The target is a transcription elongation factor GreA/GreB C-terminal domain-containing protein from Gammaproteobacteria.

Target sequence: MRHPFFFRGRPIDYACVISRVENLAAGCGLTRAAINCTIRYLDLSSGKRQVITLTQPTEANPSAGLVSILSPLGAALLSSAEQEVVGVRILGMERKLRVLDVHR

Starting nanobody, numbered sequentially along the chain: QVQLVESGGGLVQPGGSLRLSCAASGSVFRLNEMGWYRQAPGEQRESVASMSSKGYTYYADSVKGRFTISRDNAKNTVALQMNSLKPEDTAVYYCHAVRIFRGGALEYWGQGTQVTVSS

A model of the two together, with the target as the first chain:
């Protein structure tokens, strides 16, 4: 059960709430990453933790932790939820990331 | 400001046990994650165990099955029960905590407590 791309700028929130379970409780306890969310994740191969904020491409500044949703990392983390493992390919290297926190 | 206060380190023989404790003072907010890092001389600091405020845990492979982390969210305290200790567990153990906010995270570190496993 998916919403259109935008409803008052929050299409991902409604898709998360609706799509998981019996339409009424689907999103309880789940926050999914969207633009302007701050995400902390664990790189499972290095054991290192990183914090980034997802942004529109024009606002990106990787050295400041502002990661474009169009970048490999940003695209991999978009719509992820706490405890999900996402894969990303960076410079030919496959990495597995565990999402630790999603903060709006 | 948040200050982390550790206790419980010491000297123990191989196969022994120790319990580390840490309390966060100065914060009325629940910390997103609390846990422990360790650092042996000449080595990089490594994550040992952590627990989120929702109860999700992480353990380094080298300590799984031997160490148990526990946490009291209301008091912002964390403890590490270390059993079946080995000489390679010898290190300074640091309490660590994270508060995430939009735009970043704040990390807090304790002073460290020495754990020595030696016969």
């Amino acid at each position: 059960m998916r919403h259109p791309f935008f409803f008052r700028g929050r299409p991902i929130d409604y898709a998360c709430v609706i799509s998981r379970v019996e339409n009424l409780a689907a999103g309880c306890g789940l926050t999914r990453a969207a633009i302007n969310c701050t995400i902390r994740y664990l790189d499972l191969s290095s054991g290192k933790r990183q914090v980034i904020t997802l942004t529109q491409p024009t606002e990106a500044n990787p050295s400041a932790g502002l990661v474009s949703i169009l970048s490999p990392l940003g695209a991999a983390l978009l719509s992820s939820a706490e405890q999900e493992v996402v894969g990303v390919r960076i410079l030919g290297m496959e990495r597995k990331l565990r999402v630790l926190d999603v903060h709006r | 400001q948040v200050q982390l206060v550790e206790s419980g380190g010491g000297l123990v023989q191989p196969g022994g046990s120790l319990r580390l404790s840490c309390a966060a003072s100065g914060s009325v907010f629940r910390l997103n994650e609390m846990g422990w890092y360790r650092q042996a001389p000449g080595e990089q600091r490594e994550s040992v165990a952590s627990m989120s405020s929702k109860g999700y845990t992480y353990y380094a492979d080298s300590v799984k099955g031997r160490f148990t982390i526990s946490r009291d969210n209301a008091k912002n305290t964390v403890a590490l029960q270390m059993n079946s200790l080995k000489p390679e567990d010898t290190a300074v153990y640091y309490c660590h905590a994270v508060r995430i906010f939009r735009g970043g995270a704040l990390e807090y570190w304790g002073q460290g407590t020495q754990v020595t496993v030696s016969s």

All structures and effects on binding are computed predictions, and none has been measured.

## Round 1

The Asn32Asp/Ser50Asp variant is predicted to grip the target more tightly than the starting design and becomes the current lead. In CDR1, Asn32 only brushes target Asp101, whereas Asp32 hydrogen-bonds to target His103, although its charge lies near that of Asp101. In CDR2, the marginal contact of Ser50 with target Arg49 becomes a salt bridge. Binder Lys54 also gains a hydrogen bond to the target Val102 backbone, while binder Gly103 loses one to target Thr38. The new polar pairings plausibly outweigh the repulsion, but neither substitution is tested alone.

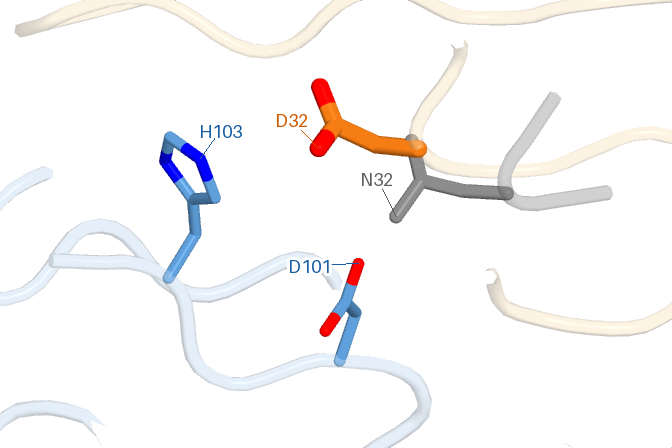
Asn32Asp beside target Asp101 and His103, with the old side chain in gray, the new one in orange and target residues in blue. In every panel, a dashed line is a polar contact in that particular model; the description keeps to bonds found in a majority of the models.

## Round 2

The computed outcome of Glu33Gln/Phe101Ser is a large loss in target engagement, and the variant cannot be placed reliably. In the current lead, CDR1 Glu33 packs against target Arg40 and forms a salt bridge with it, while CDR3 Phe101 only grazes target Thr38 and Thr53. Neutral glutamine cannot keep that salt bridge, a likely cost, although Phe101 might also support its own loop.

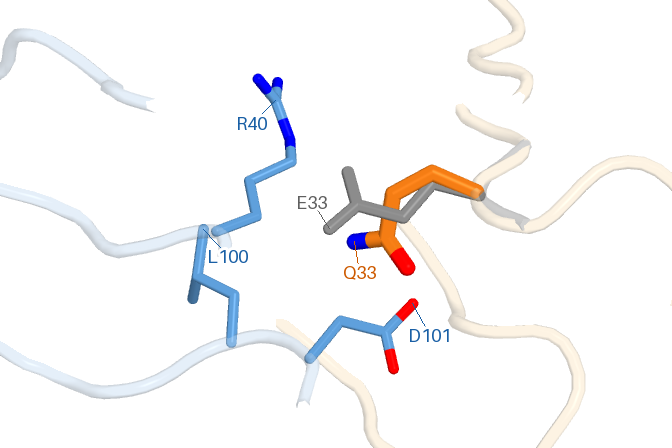
Glu33Gln laid onto the earlier design's pose, with target Arg40, Leu100 and Asp101.

## Round 3

With Glu33Asp/Tyr58Lys, modelled contact with the target weakens sharply, and no dependable binding mode emerges. Aspartate shortens the side chain facing target Arg40 but retains its charge. Lysine replaces the CDR2 aromatic ring resting on target Leu42 with a flexible, charged chain, which probably suits that hydrophobic neighbor less well.

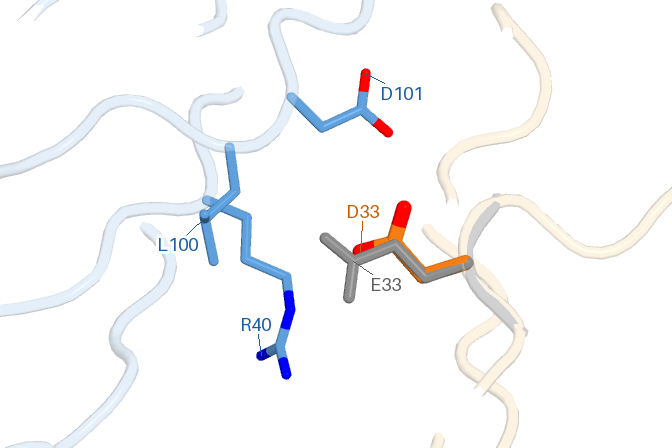
Glu33Asp laid onto the earlier design's pose, with target Arg40, Leu100 and Asp101.

## Round 4

Predicted binding by the Asp32Thr/Phe101Asp variant trails far behind the current lead, and its position on the target is uncertain. Threonine removes the carboxylate that hydrogen-bonds to target His103, while aspartate puts a charge in place of the ring near target Thr38 and Thr53. Either could account for the decline.

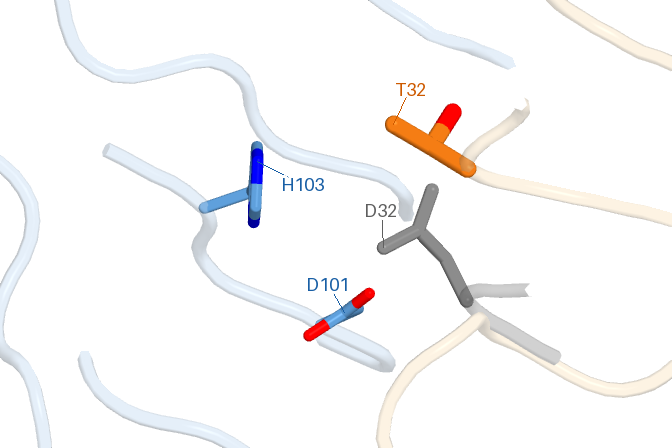
Asp32Thr with target Asp101 and His103.

## Round 5

The Asp32Gln/Phe101Tyr variant is expected to be a worse binder than the current lead. Gln32 loses the hydrogen bond to target His103 and only skims that residue and target Asp101. Tyr101, like the phenylalanine, makes little contact with target Thr38 and Thr53. Binder residues 32 and 33 no longer crowd target Asp101 with negative charge, yet this relief apparently does not compensate for the missing bond.

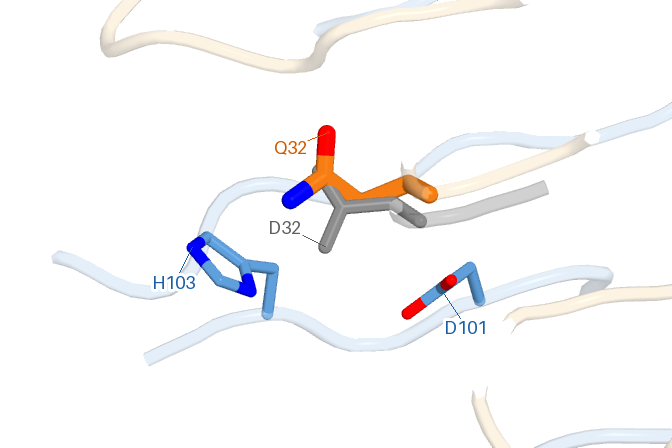
Asp32Gln with target Asp101 and His103.

## Round 6

The Arg102Tyr/Gly103Ala change in CDR3 greatly decreases predicted affinity and leaves the complex poorly defined. In the current lead, Arg102 hydrogen-bonds to target Asn36, packs against target Thr53 and Leu66, and forms a salt bridge with target Glu59. The Gly103 backbone hydrogen-bonds to the same Thr53. Tyrosine cannot supply the charge, and alanine may restrict the backbone geometry that glycine allows.

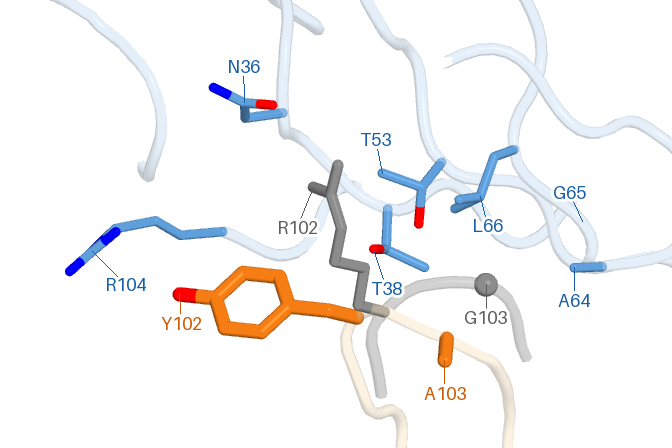
Arg102Tyr/Gly103Ala laid onto the earlier design's pose, with target residues including Asn36, Thr53 and Leu66.

## Round 7

The modelled grip of the Lys54Gln/Tyr56Phe variant loosens. In CDR2, Lys54 forms a salt bridge with target Glu82 and hydrogen-bonds to the target Val102 backbone, and Gln54 keeps neither interaction. Phe56 preserves the packing on target Glu82 and Gln83 and adds target Leu30, while binder Ser52 gains a hydrogen bond to Glu82. Losing the lysine therefore seems the likelier cause.

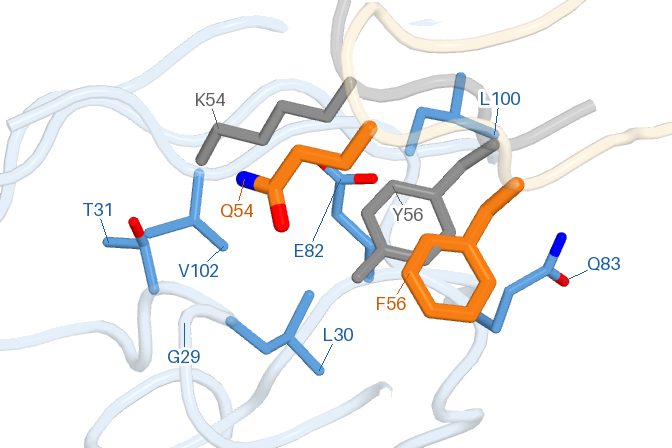
Lys54Gln/Tyr56Phe with target residues including Leu30, Glu82, Gln83 and Val102.

## Round 8

For Arg30Gln/Arg102Gln, the predicted result is a large loss of engagement, with no credible docking arrangement. CDR1 Arg30 has only a slight contact with target His103, whereas Arg102 is extensively engaged. Glutamine can hydrogen-bond but is shorter and cannot form the salt bridge to target Glu59, making position 102 the more probable source.

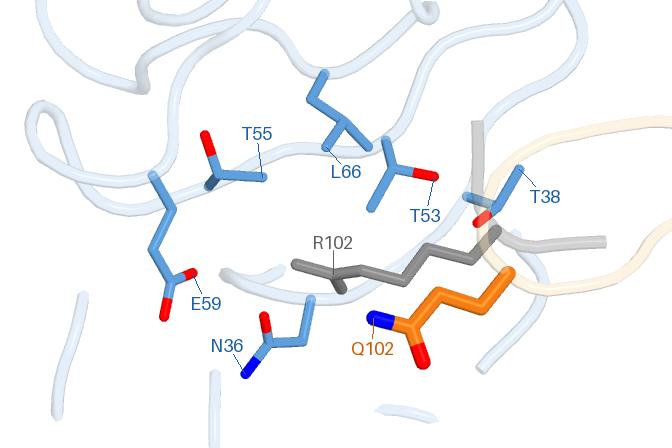
Arg102Gln laid onto the earlier design's pose, with target residues including Asn36, Thr53, Glu59 and Leu66.

## Round 9

When Glu33Asp/Tyr56Ser is applied, contact with the target is predicted to strengthen, and the variant becomes the current lead. Asp33 keeps the salt bridge to target Arg40 and now packs against target Asp101, despite their like charges. Ser56 still packs on target Glu82 and Gln83 and adds a hydrogen bond to Glu82, as does binder Ser52. Binder Asp50 gains a salt bridge to Arg40, while binder Ile100 stops packing on it.

The shorter side chains may let polar groups approach more closely, although their separate contributions are unknown. That Asp33 is accommodated here points to Tyr58Lys as the likelier liability in round 3.

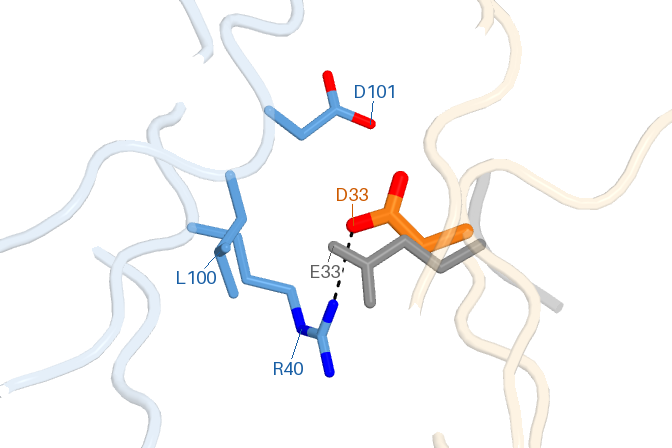
Glu33Asp with target Arg40, Leu100 and Asp101.

## Round 10

Computed binding by the Asp50Phe/Arg102His variant falls well short of the current lead, and its placement is unresolved. Phenylalanine removes the charge that pairs with target Arg40 and Arg49. Histidine, short and mostly neutral, is unlikely to reproduce arginine's salt bridge to target Glu59. Charge pairing is thus probably lost in two separate regions.

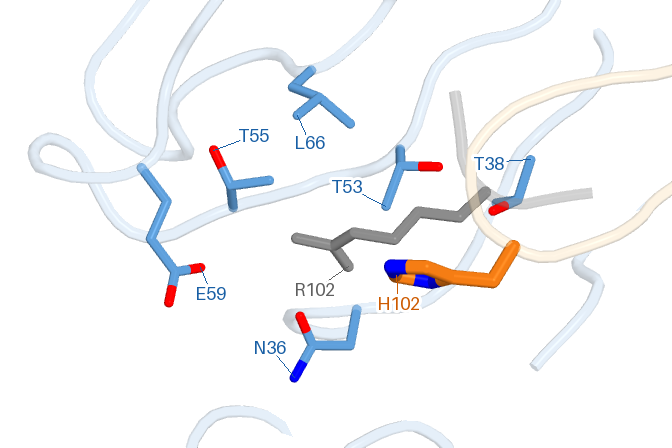
Arg102His laid onto the earlier design's pose, with target residues including Asn36, Thr53, Glu59 and Leu66.

## Round 11

The Ser56Ala/Gly103Ala variant is predicted to be a much worse binder than the current lead and yields no trustworthy complex. Ala56 lacks the hydroxyl for hydrogen bonding to target Glu82. Ala103 adds a methyl group where the binder backbone bonds to target Thr53, and may crowd or reshape the loop.

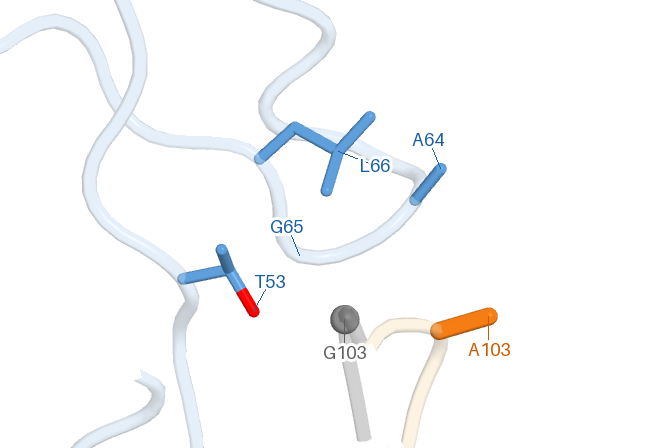
Gly103Ala laid onto the earlier design's pose, with target Thr53, Ala64, Gly65 and Leu66.

## Round 12

Within CDR1, Asp32His/Asp33Tyr markedly decreases expected affinity, and the model cannot settle on an orientation. The two aspartates provide the hydrogen bond to target His103 and a salt bridge to target Arg40. Bulky rings in their place remove the negative charge and may not fit the available space.

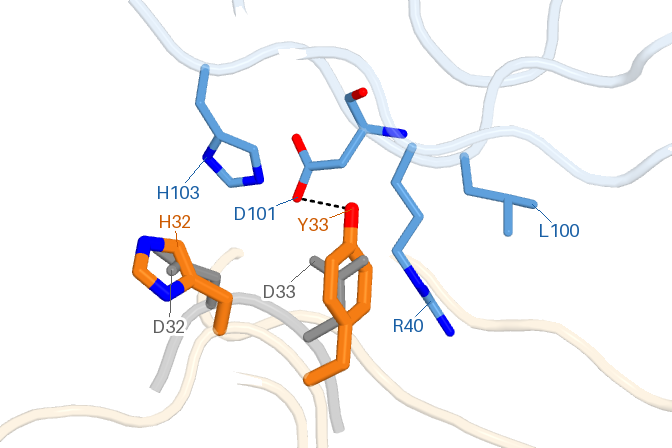
Asp32His/Asp33Tyr with target Arg40, Leu100, Asp101 and His103.

## Round 13

The predicted grip of the Leu31Phe/Ile100Leu variant tightens, making it the current lead. In CDR3, Ile100 packs on target Thr38, Asp101 and His103. Leu100 keeps Thr38 and His103 but exchanges Asp101 for target Arg40 and Val51, suggesting that its branching better fits this strand surface. The gain comes despite lost salt bridges from binder Asp50 to Arg40 and from binder Lys54 to Asp101. CDR1 residue 31 makes no persistent target contact in either form, though an indirect contribution remains possible.

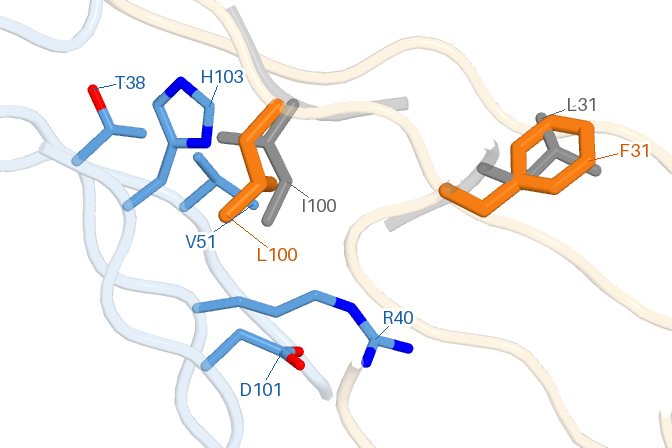
Leu31Phe/Ile100Leu with target Thr38, Arg40, Val51, Asp101 and His103.

## Round 14

The modelled effect of Leu100Tyr/Gly104Leu on engagement is a large loss, with the binder's location left in doubt. Tyrosine brings a larger, rigid ring to the site that leucine fills, and Leu104 adds bulk where CDR3 glycine lies just within reach of target Thr38 and Val51. Crowding at either position is a plausible explanation.

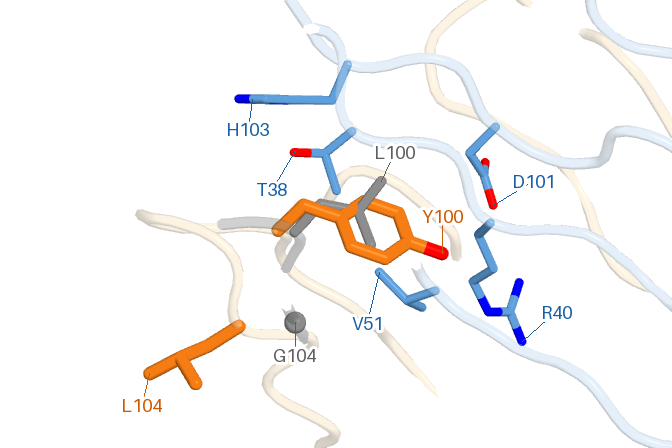
Leu100Tyr/Gly104Leu laid onto the earlier design's pose, with target Thr38, Arg40, Val51, Asp101 and His103.

## Round 15

With His96Trp/Arg102Tyr, predicted contact weakens substantially and the binder shifts on the target. CDR3 residue 96 remains at the fringe of target Arg40, but Tyr102 retains none of arginine's interactions. Binder Lys54 also loses its bonds to target Glu82 and Val102, and binder Leu100 leaves target Thr38. These distant losses suggest that Arg102 helps hold the whole binder in register.

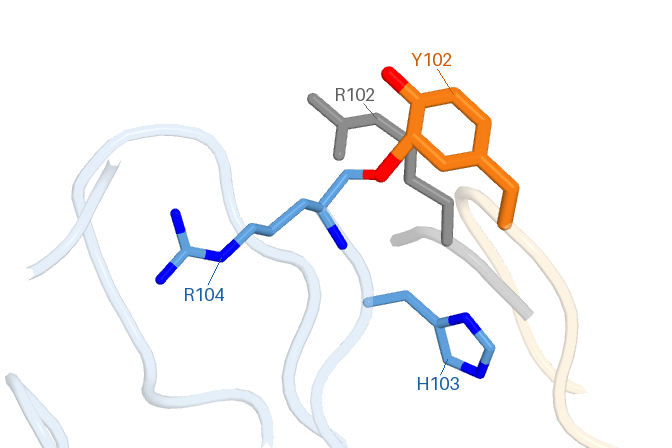
Arg102Tyr with the old binder laid onto the new pose, beside target His103 and Arg104.

## Round 16

Expected binding by the Asp32Ser/Gly103Ala variant lags far behind the current lead, and the pose moves. Ser32 loses hold of target His103, and Ala103 lacks the backbone hydrogen bond to target Thr53. Binder Arg102 loses its bonds to target Asn36 and Glu59, and binder Thr57 its backbone bond to target Gln83. New salt bridges, from binder Asp50 to target Arg40 and binder Lys54 to target Asp101, apparently cannot offset these losses.

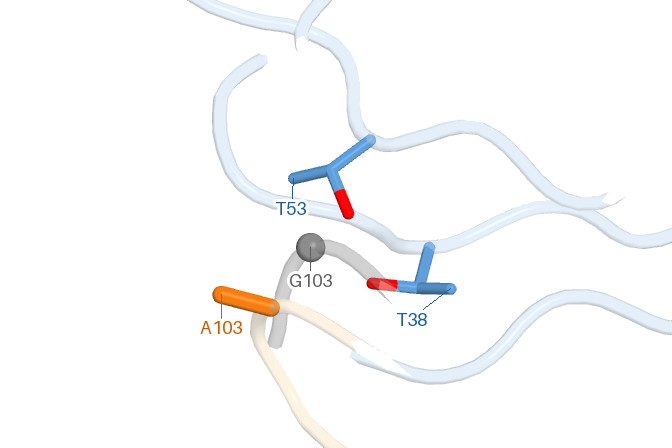
Gly103Ala with the old binder laid onto the new pose, beside target Thr38 and Thr53.

## Final design and target preferences

The best design is the round 13 variant, carrying Leu31Phe/Asn32Asp/Glu33Asp/Ser50Asp/Tyr56Ser/Ile100Leu. It is predicted to bind far better than the starting nanobody, with a confidently modelled interface.

Final sequence: QVQLVESGGGLVQPGGSLRLSCAASGSVFRFDDMGWYRQAPGEQRESVADMSSKGSTYYADSVKGRFTISRDNAKNTVALQMNSLKPEDTAVYYCHAVRLFRGGALEYWGQGTQVTVSS

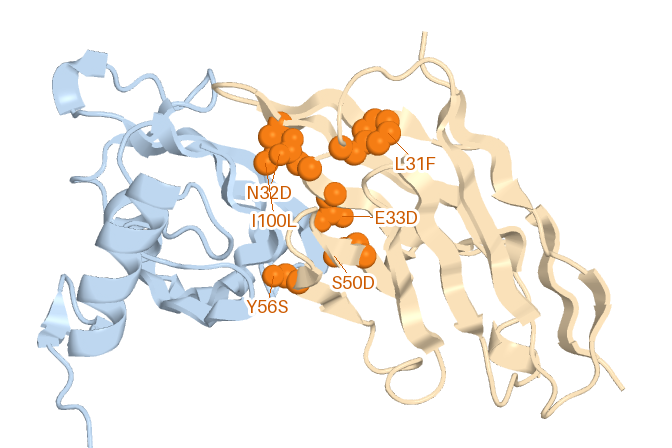
The final complex, with the target in pale blue, the binder in pale orange and side chains differing from the start as orange spheres.

The predictions favor charges matched to local partners, although pairing of the substitutions leaves individual roles inferred. Aspartates at binder positions 32, 33 and 50 suit target His103, Arg40 and Arg49, respectively, even with target Asp101 nearby. In CDR2, the preferred residues are Lys54 and small hydroxyl-bearing side chains at 52 and 56 around target Glu82, with an aromatic residue at 58 against target Leu42 and Arg98. In CDR3, they are a medium-sized aliphatic residue at 100 over target Thr38, Arg40 and Val51, an arginine at 102 reaching target Asn36 and Glu59, and a glycine at 103 whose backbone bonds to target Thr53.

The predictions disfavor neutralizing these charged binder positions, replacing Phe101 with a small polar residue, and adding bulk at 100, 103 or 104. Every variant that gives up binder Asp32, Arg102 or Gly103 is predicted to bind less well.